The target was a DUF458 domain-containing protein from Bacillota.

Target sequence: MIFFSPTEGQLSLEELMQTLANYVLEQPEAKYKLIIGTDSQTTAQSTHFVTAIVAHRVGKGGRFFIRHQHQRPMFSLRQKLIHETALSLETITKVQAELLAHDLLFNYDLEVHVDAGHRGATRELIRDLVGLVITSGFTAKVKPDSFAASSVADRFTR

Starting binder sequence: NDIEELVDIYIGPNPDAKDEEDKDKFYFKLDILITKKGKVLVNIEAKTPEEAIKKLEELKEKYPDHEKVREIADANIKMVKLYAEAQ

This is the structural model for those sequences.
Amino acid sequence: MIFFSPTEGQLSLEELMQTLANYVLEQPEAKYKLIIGTDSQTTAQSTHFVTAIVAHRVGKGGRFFIRHQHQRPMFSLRQKLIHETALSLETITKVQAELLAHDLLFNYDLEVHVDAGHRGATRELIRDLVGLVITSGFTAKVKPDSFAASSVADRFTR
Amino acid sequence: NDIEELVDIYIGPNPDAKDEEDKDKFYFKLDILITKKGKVLVNIEAKTPEEAIKKLEELKEKYPDHEKVREIADANIKMVKLYAEAQ
Repeated sequence: MIFFSPTEGQLSLEELMQTLANYVLEQPEAKYKLIIGTDSQTTAQSTHFVTAIVAHRVGKGGRFFIRHQHQRPMFSLRQKLIHETALSLETITKVQAELLAHDLLFNYDLEVHVDAGHRGATRELIRDLVGLVITSGFTAKVKPDSFAASSVADRFTR
Repeated sequence: NDIEELVDIYIGPNPDAKDEEDKDKFYFKLDILITKKGKVLVNIEAKTPEEAIKKLEELKEKYPDHEKVREIADANIKMVKLYAEAQ
């Protein structure tokens, strides 16, 4: 699993964990969130998924990391939301396991953003996706509360 | 050591795919820990949606009185079905 950041370039999962550990050590008394969300853009050739990982020190700024994946073109909002949620869950569950292994699990509140509203034609789908996130042990946010991580991902889905 | 659950989920293309024809094939992996009061430890792996659903239903039968395990299984059955439709 490979991540990218503007500051540190390419990172392995272990390098990401070292960065998250160092971030806490800067202010151990602060409260931290780790927010994961995925967004996508479709061209004729592929759908490009970007998963954003945002390490946020509550009341301050944060650091972000991204993960890229390409798949066949998907034009349906339903298809894209399902795949976006699957990528977010893969990412946050792997990161959670590593946080535990690095004794960081209690420092970070873990949150998944699903970039869709709970109204309209996809309402039942969103409810099911949110249900999986919550059942898996994470806080789930949807629009309008899900904007932070998806805004980062949107910048990199070109 | 004090963990009350921990879930690791993968639903997506087969990570062992070697070429373009196989890169979109379904793969499912679910690990459930739990521990502390009522250990559990589950590992499910499937290469088709049908196999995944079968194994998740069997998990529910194995833990008929464990509400959290059953909730995780039901949610994953639903997600496997959704993902398969979205292929």

All structures and outcomes here came from comparing computed predictions, and none was measured.

## Candidate 1

Leu6Phe, Val42Ile and Glu85Lys together were predicted to bind far worse than the starting sequence. The binder's loop residue Leu6 had rested on target Gln96, while Glu85, in its second helix, had formed a salt bridge with target Arg78. Val42 had no stable partner. Lysine might repel that arginine, but no reliable complex emerged to show which mutation mattered.

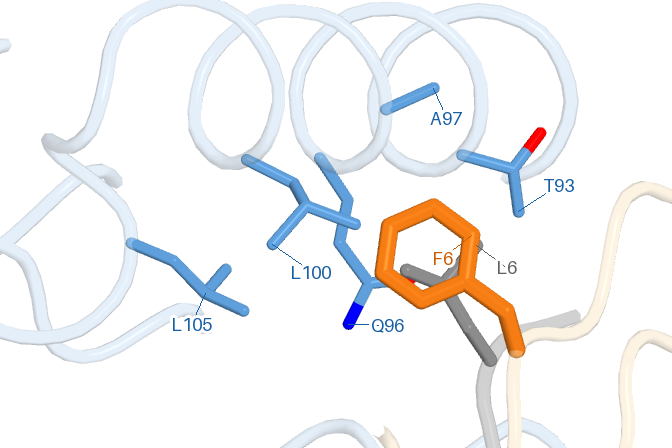
Leu6Phe near target Thr93, Gln96, Ala97 and Leu100, with the old side chain gray, the new one orange and target residues blue. These views use one predicted model apiece and draw its polar contacts as dashes; the text follows the consensus of the predictions, so the two can differ.

## Candidate 2

The combination of Pro13Ala, Lys68Phe and Glu85Ser was strongly disfavored by the calculation. Pro13 had lacked a steady contact, but Lys68 had hydrogen-bonded to the backbone of target Thr135. Phenylalanine cannot donate that bond, and serine cannot replace the Glu85 salt bridge. Either loss may have contributed, although the binder's placement was uncertain.

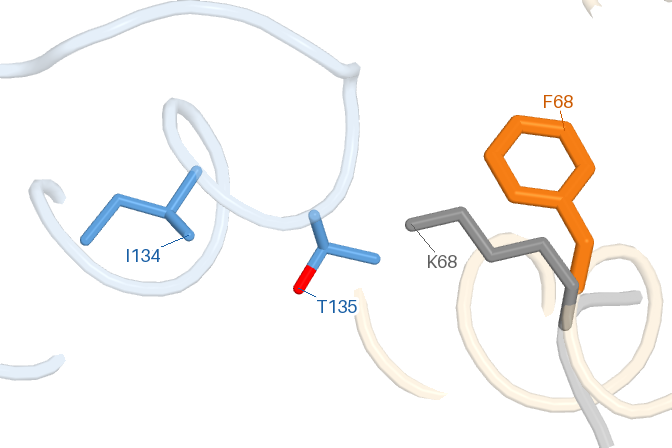
Lys68Phe beside target Ile134 and Thr135.

## Candidate 3

Ile72Leu, Leu82Arg and Ala86Ile, all in the second helix, were jointly predicted to be very damaging. Ile72 had touched target Thr135, Leu82 had met target Ile82 and Leu125, and Ala86 had lain against target Gln79 and Ile82. Added bulk and charge may have disturbed this fit, but there was no dependable arrangement to inspect.

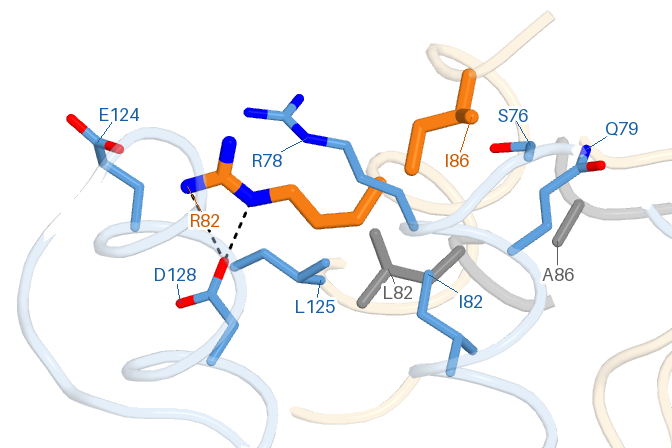
Leu82Arg and Ala86Ile near target Arg78, Gln79, Ile82 and Leu125.

## Candidate 4

Ile9Asp, in the first strand, underperformed severely in silico. The backbone hydrogen bond from Ile9 to target Thr93 disappeared, and the binder shifted, losing packing against target Gln96 and Asp128. Aspartate is a poor strand former, and its charge probably ill suited a site near target Leu89 and Leu132.

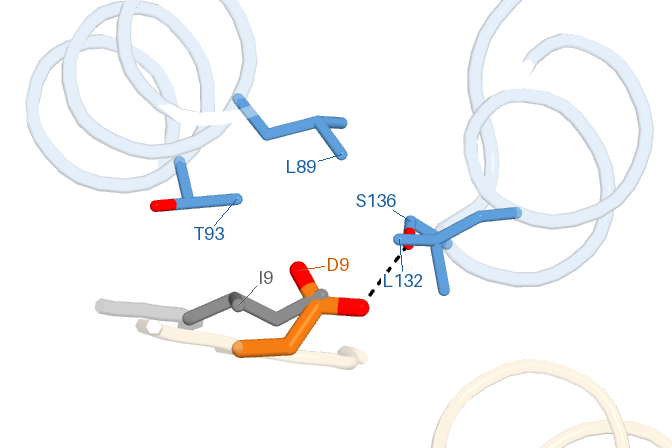
Ile9Asp among target Leu89, Thr93, Leu132 and Ser136.

## Candidate 5

With Leu6Phe, Tyr10Arg and Met79Tyr, the design was predicted to bind much worse. Leu6 and Tyr10 had contacted target Gln96 and Glu90, respectively, while Met79 had reached from the second helix to target Ile82, Ala86, Leu129 and Leu132. A rigid, polar-tipped tyrosine might fit that nonpolar patch poorly, but the complex could not be modelled with confidence and no single cause was isolated.

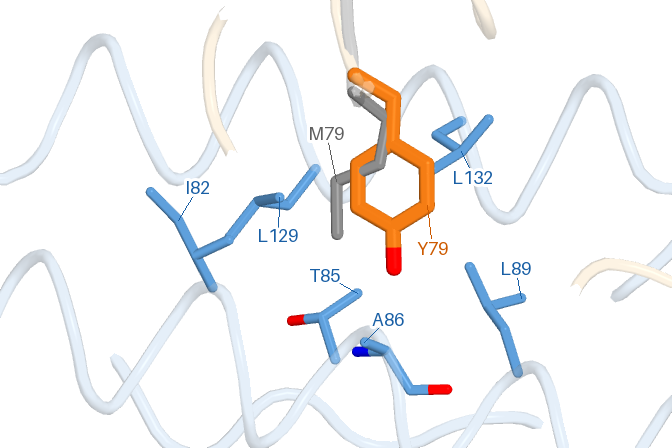
Met79Tyr among target Ile82, Ala86, Leu129 and Leu132.

## Candidate 6

Asp8Ser was predicted to be advantageous, and this candidate became the parent sequence. On the first strand, aspartate had hydrogen-bonded to target Thr93 and paired with target Lys94. Serine only grazed Thr93, but neighboring Ile9 gained packing against target Leu132. The smaller side chain may have let the strand trade polar contacts for a more useful hydrophobic one.

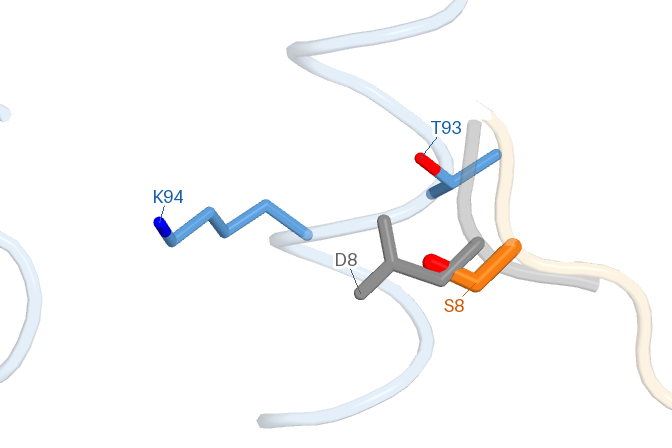
Asp8Ser beside target Thr93 and Lys94.

## Candidate 7

Tyr83His, in the second helix, was predicted to be very harmful. Tyrosine had covered target Ile82, His83 and Ala86, whereas histidine reached only Ile82. The binder also lost its backbone bond to target Thr93 and its salt bridge to target Arg78. The smaller, more polar ring apparently gave the interface too little support.

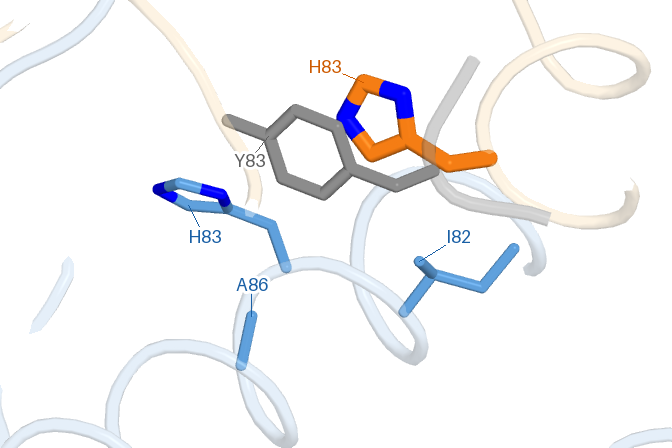
Tyr83His against target Ile82, His83 and Ala86.

## Candidate 8

Leu6Glu, Ser8Asn and Ala75Lys together underperformed the parent sequence in silico. As the binder moved, position 6 exchanged target Gln96 for Thr93, and Asn8 brushed target Glu90. Ala75 had nestled against target Leu132 and Thr135, but lysine met Gly131 and Thr135, perhaps because it was too long for the original space. Ile11 gained a backbone bond to target His83 while Ile9 lost its bond to target Thr93. The mutations' separate effects remained unresolved.

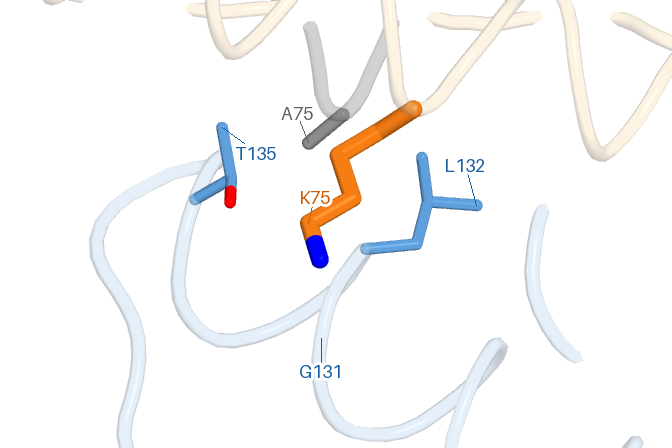
Ala75Lys near target Gly131, Leu132 and Thr135.

## Candidate 9

Glu5Phe, in the loop before the first strand, was favored by the calculation and joined Asp8Ser in the parent sequence. Glutamate had skimmed target Gly137, and phenylalanine found no lasting partner. The binder repositioned, however: Val7 replaced Ile9 in the backbone bond to target Thr93, and Tyr10 left target Glu90 to hydrogen-bond with Gln71 and lie against His83. The benefit seemed indirect, perhaps arising from a less charged, more hydrophobic loop.

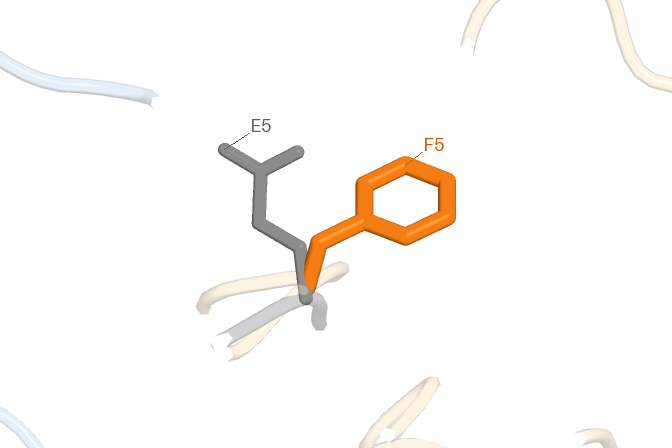
Glu5Phe, with the old binder laid onto the new pose and no target residue close enough to draw.

## Candidate 10

The second-helix mutation Glu71Leu gave a design predicted to bind worse. Both side chains made only glancing contact with target Thr135, so leucine gained no evident packing. Elsewhere, binder Asp19 lost its backbone bond to target Arg72, but the local contacts did not explain the result.

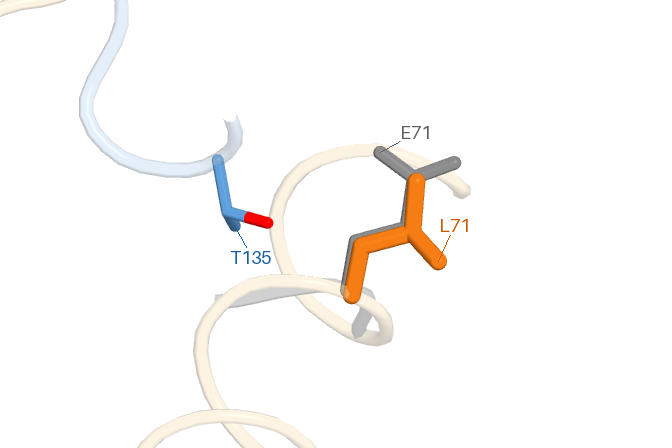
Glu71Leu beside target Thr135.

## Candidate 11

Tyr10Thr, Ile11Phe and Met79Phe were disfavored by the calculation as a set. Position 10 gave up target Gln71 and His83 for a hydrogen bond to Lys94. Position 11 lost its packing on target Ile82 and its backbone bond to His83, meeting Ala86 instead. Phe79 still occupied the nonpolar patch, while the bond to target Thr93 reverted from Val7 to Ile9. Together, the mutations may have undone a preferable strand alignment.

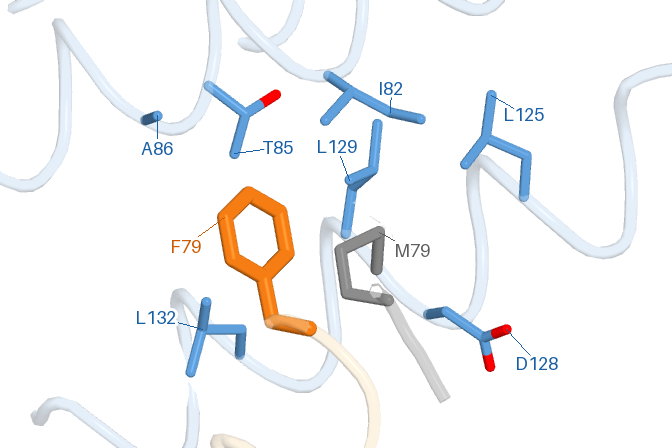
Met79Phe among target Ile82, Thr85, Ala86, Leu129 and Leu132.

## Candidate 12

Phe5Leu was predicted to be tolerated, with essentially no change, and the parent sequence kept phenylalanine. Neither residue held a steady target contact in this comparison, suggesting that the earlier gain at this position did not require an aromatic ring.

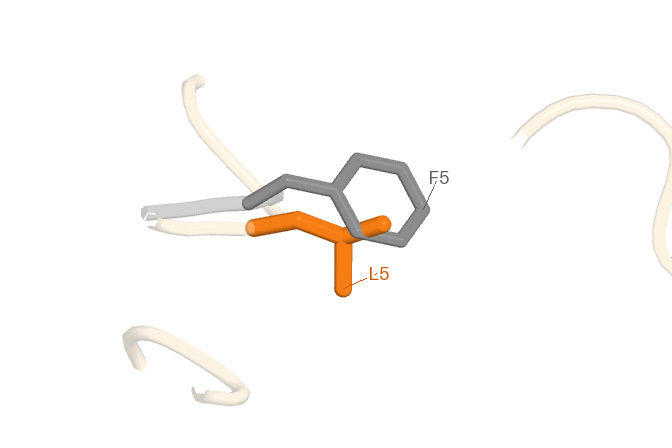
Phe5Leu, with no target residue near enough to be shown.

## Candidate 13

A design carrying Asp24Arg, Lys68Arg and Met79Leu was predicted to bind far worse. Loop position 24 lost its light contact with target Arg72, possibly through charge repulsion. Arg68 did not preserve lysine's hydrogen bond to the target Thr135 backbone. Leu79 retained target Ile82 and Leu132 but lacked methionine's reach to Asp128 and Leu129. Any of these losses could have contributed.

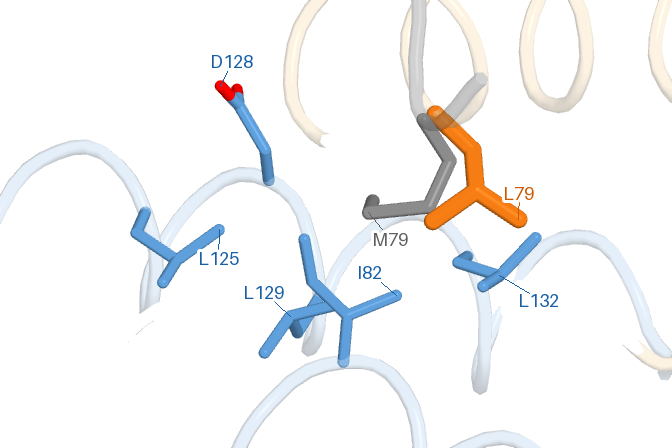
Met79Leu near target Ile82, Asp128, Leu129 and Leu132.

## Candidate 14

Ile11Val, in the first strand, was predicted to be harmful. Valine preserved both the packing against target Ile82 and the backbone bond to target His83, although binder Tyr83 lost contact with target Met74. Being one carbon smaller, valine may have filled the site less completely.

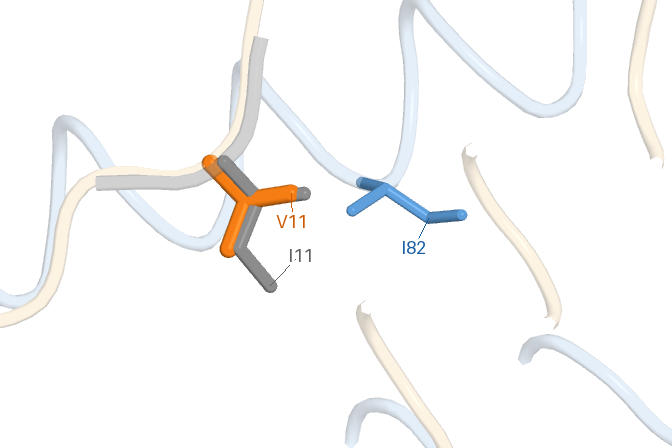
Ile11Val against target Ile82.

## Candidate 15

Asp19Ser, Leu41Lys and Leu82His together outperformed the parent sequence in silico, and all were carried forward. In the loops, position 19 lost its backbone bond to target Arg72, and position 41 had no stable contact before or after. In the helix, Leu82 had leaned on target Asp128, whereas histidine hydrogen-bonded to both Arg78 and Asp128 and also packed against Glu124 and Leu125. A ring able to donate and accept hydrogen bonds plausibly suited these charged surroundings, though it was never tested alone.

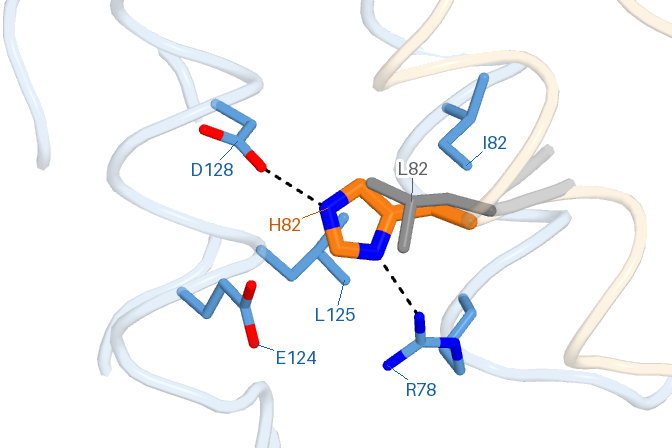
Leu82His among target Arg78, Glu124, Leu125 and Asp128.

## Candidate 16

Tyr83Phe was predicted to be harmless but brought no clear gain, so tyrosine stayed. Phenylalanine kept the backbone bond to target Gln79 and the packing against Gln79 and Ile82, and added Met74. Binder Glu20 and Asp24 lost their salt bridges to target Arg72. Set beside the histidine result, this suggested that the hydrophobic ring mattered more than the hydroxyl.

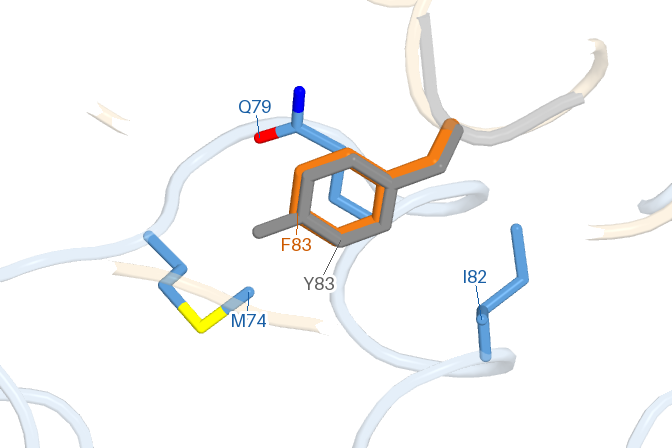
Tyr83Phe beside target Met74, Gln79 and Ile82.

## The resulting design

Candidate 15 was the best overall. It carried Glu5Phe, Asp8Ser, Asp19Ser, Leu41Lys and Leu82His, had a confidently modelled interface, and was predicted to bind far better than the starting design.

Final binder sequence: NDIEFLVSIYIGPNPDAKSEEDKDKFYFKLDILITKKGKVKVNIEAKTPEEAIKKLEELKEKYPDHEKVREIADANIKMVKHYAEAQ

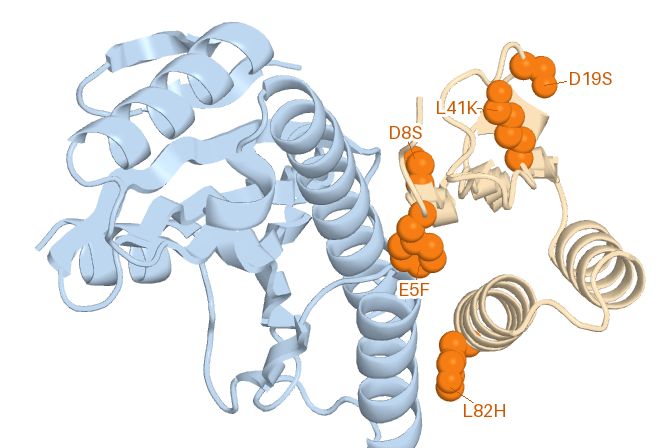
The whole final complex, with the target pale blue, the binder pale orange and side chains that differ from the start as orange spheres.

## What the predictions favored

The predictions favored a strand and a helix that together covered target Ile82, Leu129 and Leu132. On the binder's strand, isoleucine was preferred to aspartate at position 9 and to valine at 11, while Val7 and Ile11 supplied backbone bonds to target Thr93 and His83. Serine was preferred to aspartate at position 8, and a nonpolar residue to glutamate at 5.

On the binder's helix, the calculations favored tyrosine or phenylalanine at 83 and glutamate over leucine at 71. Less certainly, since these positions changed only in combinations, they favored a small Ala75, a flexible Met79, a hydrogen-bonding His82 between target Arg78 and Asp128, and acidic residues at 85 and loop position 24 facing target Arg78 and Arg72. The clearest changes to avoid were aspartate at 9 and histidine at 83, each of which alone caused a large loss in predicted binding.